# Minibinder swaps against bacterial peptide deformylase

Target, bacterial peptide deformylase: MILPIRAFGDPVLRKVGKDIDKDYPGLQELIDNMFETMYSANGIGLAAPQIGLDIRLFVIDVTPLAEDEDYEDIKDELAEFKKVFINAQILEESGEEWKFNEGCLSIPDVREDVKRKGTIVIEYYDENFVKHTETFSDIRARVIQHEYDHIEGILFTDHLSALKKKLVKGKLTKISQGDVSIGYKMRFPK

Starting binder: DVSELYSELFRFRIRSLRIIRELREDGRMSEEEVEALEEFFKRIRRRMKSIISSYGDFEIQIQ

The predicted pose of the binder on its target:
Amino acid sequence: MILPIRAFGDPVLRKVGKDIDKDYPGLQELIDNMFETMYSANGIGLAAPQIGLDIRLFVIDVTPLAEDEDYEDIKDELAEFKKVFINAQILEESGEEWKFNEGCLSIPDVREDVKRKGTIVIEYYDENFVKHTETFSDIRARVIQHEYDHIEGILFTDHLSALKKKLVKGKLTKISQGDVSIGYKMRFPK
Amino acid sequence: DVSELYSELFRFRIRSLRIIRELREDGRMSEEEVEALEEFFKRIRRRMKSIISSYGDFEIQIQ
């Protein structure tokens, strides 16, 4: 089932997500719906706050990028990178900062360069509640950092310079008011 | 504006790449047919990027 994506300005996007356990009602159906919602919107990541739930759950599928010439050097790493992250905690961020042009399904038609550190160590549970501790870099780390922000109540626009924040403010206001034309299902704050 | 156009390009990029991946995994089309479609999508993405970039340059020159 395709779920409505919560727009910038919705209070749920500012909440810190709560941990869940394996008995969370309908968890597998929720995960399936999150992937379906993400695919319908042509996204590569989606966090539970974006569909109205303040829980520590996000999903990523960057496997399409394995076919992109820009990522030829990590094709094999990307080809199977479809993951579920439950109760994730980034333990460490390291390496040099690098700029990447980020966008967000909750903030349609806004894209900006964001600086983040290049390497993360993350602890999380998968969809079978198996615990993992892994180190990621490159676009994999970048998408994880973006989605992790959502379960911490952070949006990518929070990382912009004061000047860039002022430049996008008008667009952000329009988005929160439902003044957007977008091809995927959204819910706007009242 | 230019940011909206780049957002449309991103969505098309992701969708077109997913289509190619699914076709390769499905196996119903020959690899030659899949490669032809992949090259077609690459040409479209390149042209979209070129047009959007030129639109951005045009706006700067009018200022």
């Amino acid at each position: 089932m395709i779920l409505p994506i919560r727009a910038f300005g919705d209070p749920v996007l500012r909440k810190v997500g709560k941990d869940i356990d394996k008995d969370y009602p309908g968890l597998q159906e929720l995960i399936d719906n999150m992937f379906e919602t993400m695919y319908s919107a042509n996204g590569i990541g989606l966090a539970a706050p974006q569909i109205g739930l303040d829980i520590r759950l996000f999903v990523i599928d960057v496997t399409p990028l394995a076919e992109d010439e820009d990522y030829e050097d990590i094709k094999d790493e990307l080809a199977e990178f479809k993951k579920v992250f439950i109760n994730a905690q980034i333990l460490e961020e390291s390496g040099e900062e690098w700029k990447f042009n980020e966008g967000c399904l909750s903030i349609p038609d806004v894209r900006e360069d964001v600086k983040r550190k290049g390497t993360i160590v993350i602890e999380y549970y998968d969809e079978n509640f198996v615990k993992h501790t892994e180190t990621f870099s490159d676009i994999r780390a970048r998408v994880i950092q973006h989605e992790y922000d959502h379960i911490e109540g952070i949006l990518f626009t929070d990382h912009l310079s004061a000047l860039k924040k002022k430049l996008v403010k008008g667009k952000l206001t329009k988005i929160s008011q439902g003044d957007v034309s977008i091809g995927y299902k959204m819910r706007f704050p009242k | 504006d230019v940011s909206e156009l780049y957002s449309e390009l991103f969505r098309f990029r992701i969708r077109s790449l997913r289509i190619i991946r699914e076709l390769r995994e499905d196996g119903r089309m020959s690899e030659e047919e899949v490669e032809a479609l992949e090259e077609f999508f690459k040409r479209i993405r390149r042209r979209m990027k070129s047009i959007i970039s030129s639109y951005g340059d045009f706006e700067i020159q009018i200022q």

All structures were computed, as was every verdict on whether a swap strengthened, weakened or preserved binding; nothing was measured.

## 1. Glu4Arg/Arg11Phe/Arg24Pro

Glu4Arg/Arg11Phe/Arg24Pro ranked far worse than the starting design, which remained the incumbent. The mutant could not be placed reliably on the target. Originally, binder Glu4 lay against target Asp109, while Arg11 and Arg24 formed salt bridges with target Asp109 and Glu67, respectively. Proline may have disrupted the binder's first helix, but no swap was isolated.

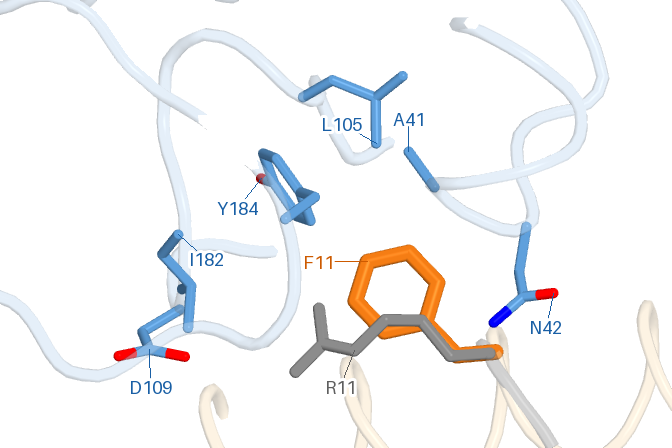
Arg11Phe, with the old side chain gray, the new one orange and target residues, including Asn42, Asp109 and Tyr184, blue. Dashes in these pictures mark polar contacts in a single prediction; only those that persist from model to model count as bonds in the text.

## 2. Ser3Tyr

The predicted effect of Ser3Tyr was negative. The serine had only grazed the target's Asp109–Arg111 loop and Lys171. Tyrosine hydrogen-bonded to target Glu112 and leaned on Lys171, and binder Ser7 settled against target Asp109. These added contacts did not explain the decline.

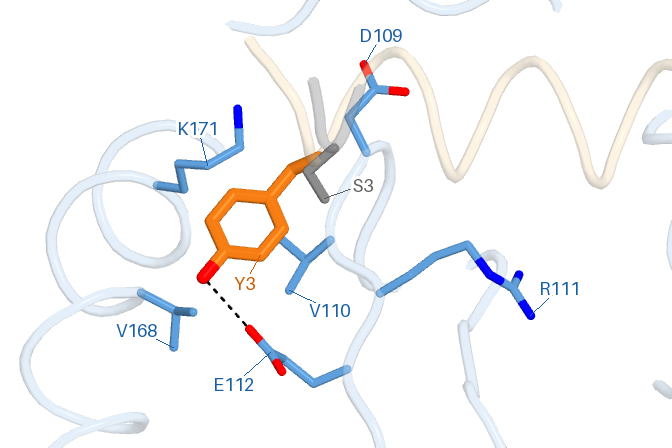
Ser3Tyr beside target Asp109, Arg111, Glu112 and Lys171.

## 3. Ser7Lys/Phe10His/Arg15Ile

With Ser7Lys/Phe10His/Arg15Ile, the modelled interface deteriorated sharply, leaving no dependable bound arrangement. In the incumbent, Phe10 rested on target Ile44 and Arg111, Ser7 skimmed the target's Asp109–Arg111 loop, and Arg15 brushed target Asn42. A positive charge near Arg111 or poorer nonpolar cover for Ile44 could each have contributed.

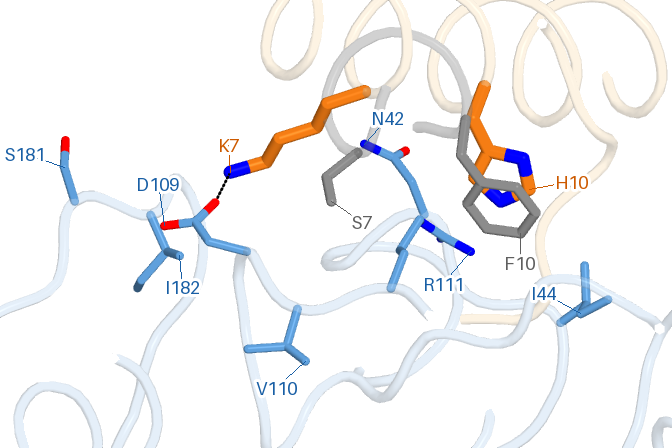
Phe10His and Ser7Lys with target Asn42, Ile44, Asp109 and Arg111.

## 4. Tyr6Ile

Tyr6Ile left predicted affinity essentially unchanged and was not kept. Isoleucine sat against target Arg111, which the tyrosine had scarcely reached, suggesting that the aromatic ring contributed little at this spot on the first helix.

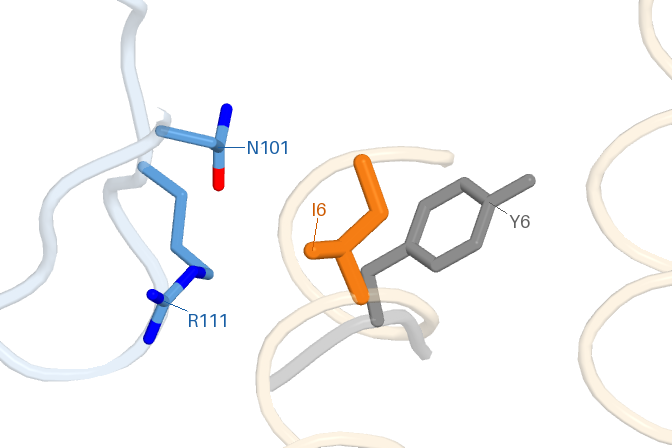
Tyr6Ile near target Asn101 and Arg111.

## 5. Arg11Tyr

Arg11Tyr ranked about level with the incumbent, which stayed. Tyrosine preserved contact with target Asn42 but gave up the salt bridge to Asp109. Binder Tyr6 gained packing against target Arg111, as did binder Ile14 and Leu17 against target Leu65. Meanwhile, binder Arg21 lost its hydrogen bond to the target's Ala79 backbone, and binder Arg24 its salt bridge to target Glu67. The new packing may have offset the polar losses.

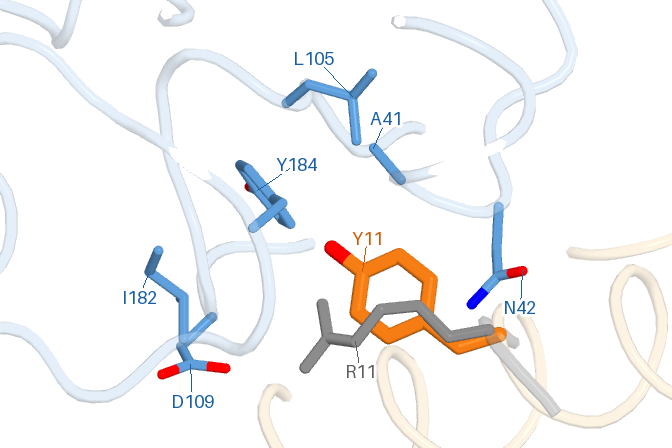
Arg11Tyr among target Asn42, Leu105, Asp109 and Tyr184.

## 6. Asp1Asn

Asp1Asn was predicted to destabilize the complex. At the binder's N-terminus, a salt bridge with target Lys171 became a hydrogen bond, probably a weaker attraction because the amide is neutral. Farther away, binder Arg21 and Arg24 lost their polar links to target Ala79 and Glu67, although binder Lys49 paired with target Asp70.

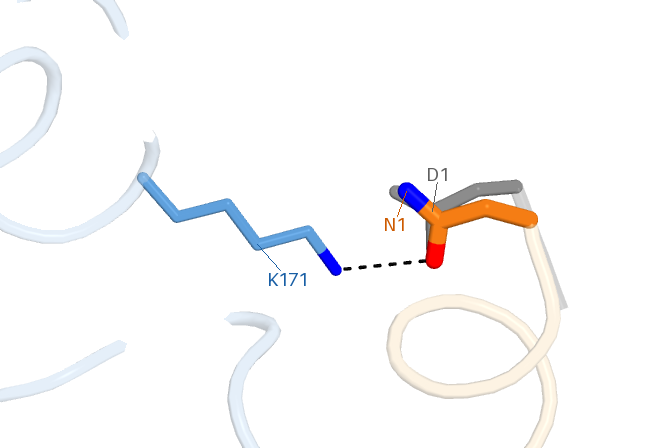
Asp1Asn next to target Lys171.

## 7. Arg18Ala

Predicted affinity decreased steeply with Arg18Ala, and no convincing complex emerged. From the binder's first helix, Arg18 had lain against target Tyr39 and Pro64 and hydrogen-bonded to the backbones of Gly43 and Asp61. Alanine has neither the reach nor the side-chain donors for this, so the swap probably removed an anchor.

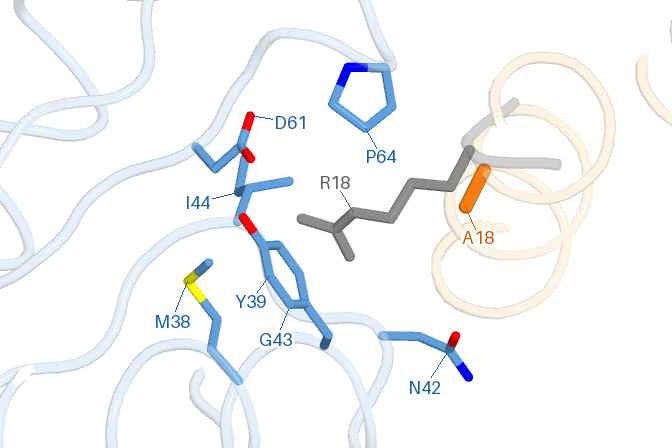
Arg18Ala amid target Tyr39, Gly43, Asp61 and Pro64.

## 8. Ser7Lys

On its own, Ser7Lys ranked far worse, and the binder's placement became uncertain. The serine had made only glancing contact with target Asp109, Val110 and Arg111, so the likelier problem was what lysine introduced: a long, positive side chain near Arg111. This swap alone could have accounted for the outcome of mutant 3.

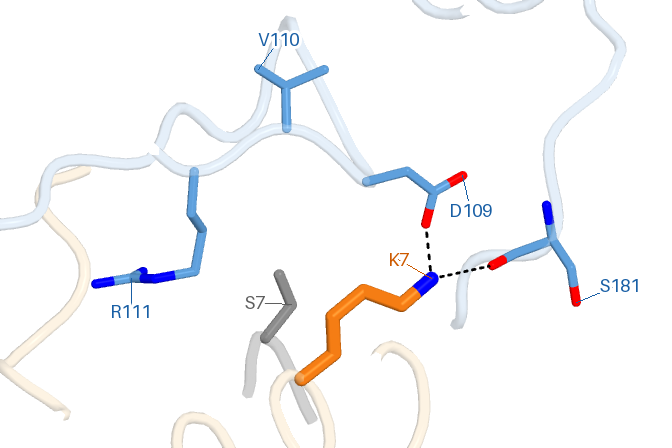
Ser7Lys beside target Asp109, Val110, Arg111 and Ser181.

## 9. Glu4Gln/Arg18Gln/Arg24Tyr

Glu4Gln/Arg18Gln/Arg24Tyr had a strongly negative predicted effect and yielded no trustworthy bound structure. Glutamine is shorter than arginine and uncharged, so it may have failed to reproduce binder Arg18's bonds to the target backbone. Tyr24 also lacked the charge to pair with target Glu67, and the combination left individual effects unresolved.

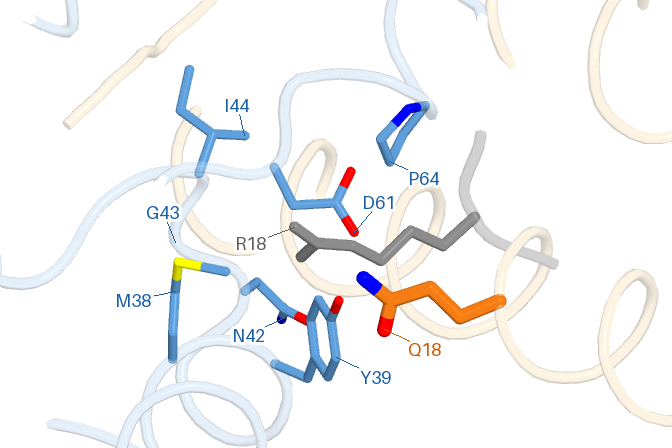
Arg18Gln with target Tyr39, Gly43, Asp61 and Pro64.

## 10. Arg11Ile

The predicted effect of Arg11Ile was neutral, and the incumbent stood. Like tyrosine, isoleucine touched target Asn42 without bridging to Asp109. Binder Tyr6 picked up target Asn101 and Arg111, and binder Leu17 met target Leu65, while binder Arg18, Arg21 and Arg24 lost polar links to target Asp61, Ala79 and Glu67, respectively. Position 11 apparently did not need a charge.

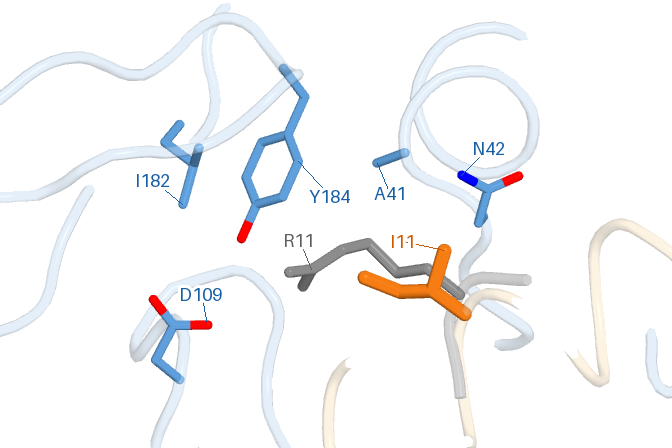
Arg11Ile near target Asn42, Asp109, Ile182 and Tyr184.

## 11. Ser7Asp

The modelled interface improved with Ser7Asp, and this mutant became the incumbent. Where serine had hardly engaged, aspartate formed a salt bridge with target Arg111, hydrogen-bonded to the Asp109 backbone and nestled against both residues. These gains apparently outweighed the nearby negative charge of Asp109, and the contrast with lysine suggested that Arg111 set the charge preference here. Binder Arg11 and Leu17 also gained contact with target Tyr184 and Leu65, respectively, and binder Arg21 bonded to the target's Thr63 backbone.

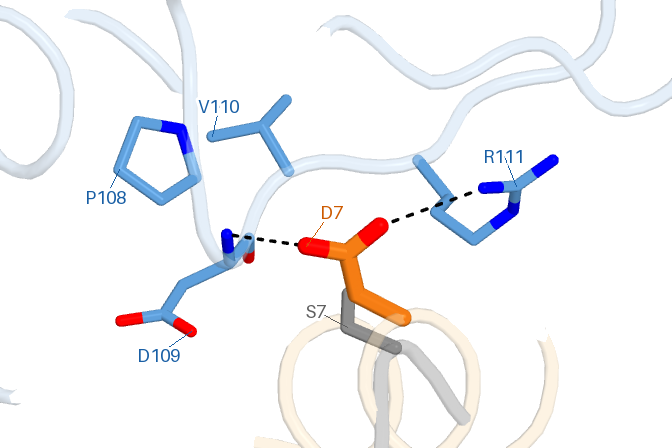
Ser7Asp alongside target Pro108, Asp109, Val110 and Arg111.

## 12. Arg18Lys

Arg18Lys ranked worse than the new incumbent. Lysine stayed against target Pro64 but traded packing on Tyr39 and the Gly43 backbone bond for hydrogen bonds to Asn42 and the Tyr39 backbone. Binder Arg21 shifted its hydrogen bond from the backbone of target Thr63 to the side chain, losing its packing there and a salt bridge to Glu67. Charge alone seemed insufficient at position 18, where arginine's broad guanidinium group probably fitted better.

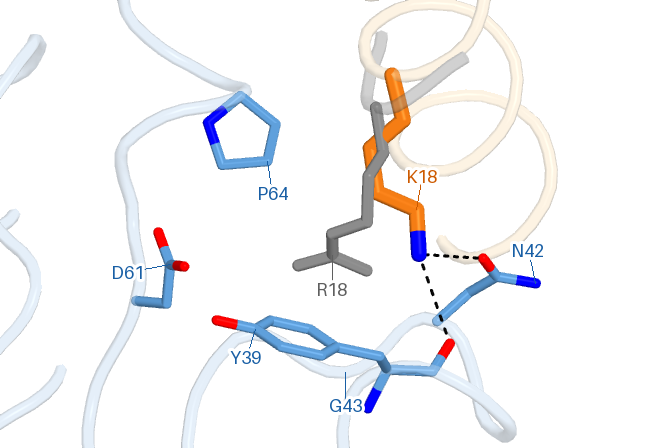
Arg18Lys among target Tyr39, Asn42, Gly43 and Pro64.

## 13. Lys42Arg

Lys42Arg made no appreciable difference to predicted affinity and was set aside. On the binder's second helix, the lysine had lacked a consistent partner, whereas arginine lay along target Glu69 and formed a salt bridge with it. Exposed ion pairs often add little because water competes for them, which may have applied here.

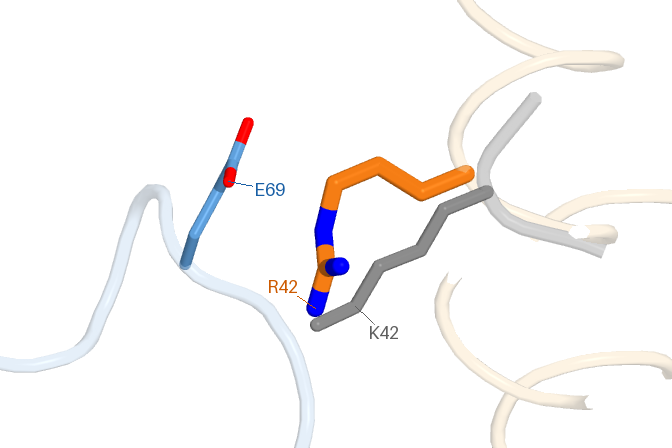
Lys42Arg next to target Glu69.

## 14. Arg13Lys

Predicted affinity increased with Arg13Lys, which was carried forward alongside Ser7Asp. Arginine had formed salt bridges from the first helix to target Asp68 and Asp70; lysine retained only the link to Asp68. The contacts offered no explanation for the gain.

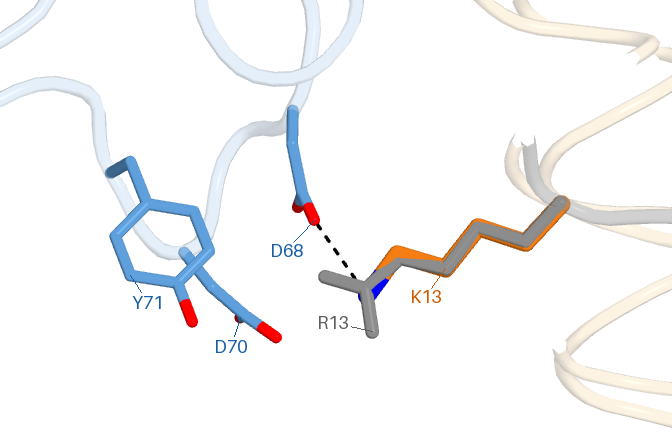
Arg13Lys near target Asp68, Asp70 and Tyr71.

## 15. Glu4Arg/Glu38His/Lys42Arg

Glu4Arg/Glu38His/Lys42Arg was predicted to stabilize the complex, and all three swaps entered the incumbent. Binder Glu4 and Glu38 had sat near like charges, target Asp109 and Glu67. Arg4 kept the contact with Asp109, while His38, on the second helix, rested on Glu67 and hydrogen-bonded to its backbone. Binder Lys42 had by now paired with target Glu69, and arginine added packing to that salt bridge.

Elsewhere, binder Ser3 bonded to the target's Asp109 backbone, and binder Ile20 and Arg24 closed in on target Glu67, which lost its salt bridge to binder Arg21. Relief of charge repulsion was a plausible cause of the gain, especially as Lys42Arg alone had been neutral, but no single swap could be credited.

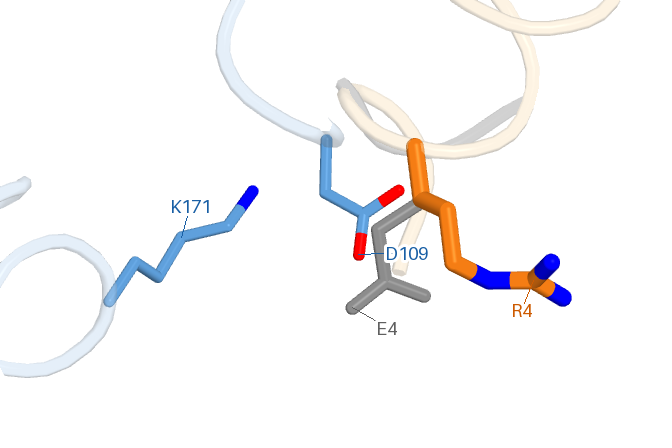
Glu4Arg with target Asp109 and Lys171.

## 16. Arg21Trp/Ile51Ala/Ile60Ala

Arg21Trp/Ile51Ala/Ile60Ala ranked roughly even with the incumbent and was not adopted. Tryptophan gave up arginine's hydrogen bonds to the backbones of target Thr63 and Ala79, along with the Pro64 contact, but lay against Thr63, Glu67 and Ala79. Its large ring may have compensated. Binder positions 51 and 60, in the second helix, had no lasting contact with the target before or after.

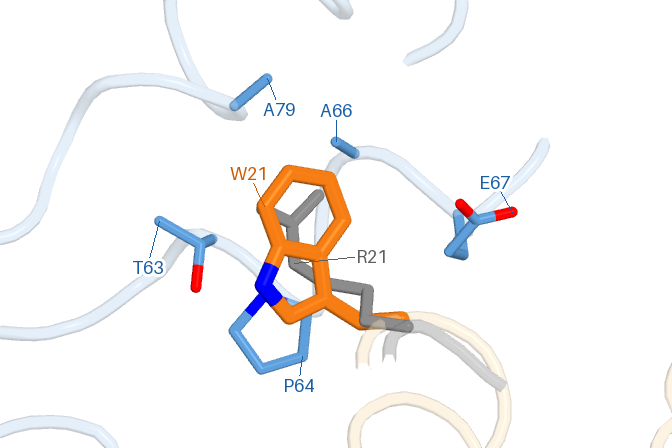
Arg21Trp amid target Thr63, Pro64, Glu67 and Ala79.

## 17. Phe10Met/Lys13Ala/Arg42Gly

The modelled interface deteriorated with Phe10Met/Lys13Ala/Arg42Gly, so the incumbent was retained. Met10 still touched target Arg111 but no longer Ile44, and Ala13 and Gly42 forfeited the salt bridges to target Asp68 and Glu69. Binder Ser3 also lost its bond to the target's Asp109 backbone. A new salt bridge from binder Arg4 to Asp109, and packing of binder Tyr6 and Arg46 against target Arg111 and Glu69, apparently fell short of compensating. Any of the swaps could have been responsible.

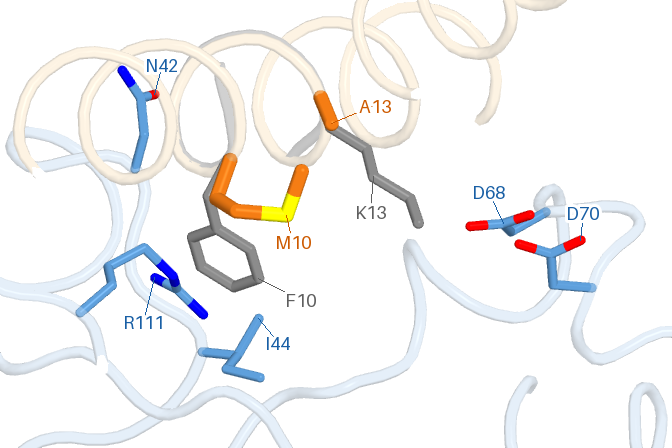
Phe10Met and Lys13Ala with target Ile44, Asp68, Asp70 and Arg111.

## Final design and what the target favored

The best design overall was mutant 15: DVSRLYDELFRFKIRSLRIIRELREDGRMSEEEVEALHEFFRRIRRRMKSIISSYGDFEIQIQ

It carried Glu4Arg/Ser7Asp/Arg13Lys/Glu38His/Lys42Arg, ranked far better than the start and had a confidently predicted interface.

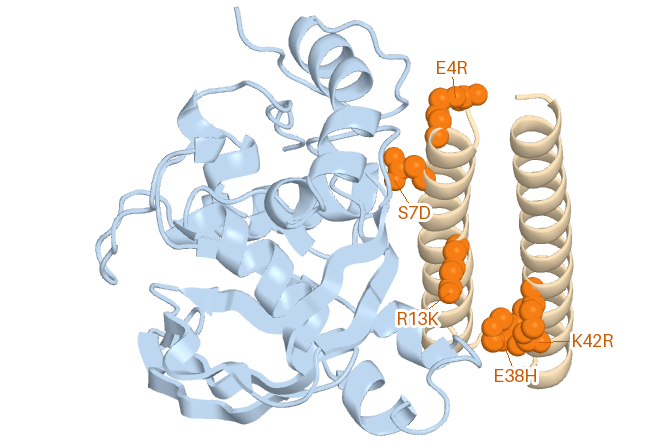
The whole final complex, with the target pale blue, the binder pale orange and side chains that differ from the start as orange spheres.

The predictions favored an interface carried mainly by the binder's first helix. The clearest preferences were arginine at 18, against target Tyr39, Gly43 and Pro64, and aspartate at 7, paired with target Arg111. Aspartate also outranked asparagine at position 1, facing target Lys171. Nonpolar Phe10, Ile14 and Leu17 of the binder covered target Ile44, Pro64 and Leu65, though none was tested alone.

Along the target's acidic Glu67–Asp70 stretch, the preferred binder presented lysine rather than arginine at 13, arginine at 24, histidine at 38 and a basic side chain at 42. Replacing the glutamates at 4 and 38 was favored as part of a combined change. Binder positions 6, 11 and 21 tolerated the bulky alternatives tried.

The predictions argued against lysine at 7, tyrosine at 3, neutralizing Asp1 or shortening Arg18. Less directly, the combined mutants cautioned against proline within the first helix and against trimming binder positions 10, 13 and 42 together.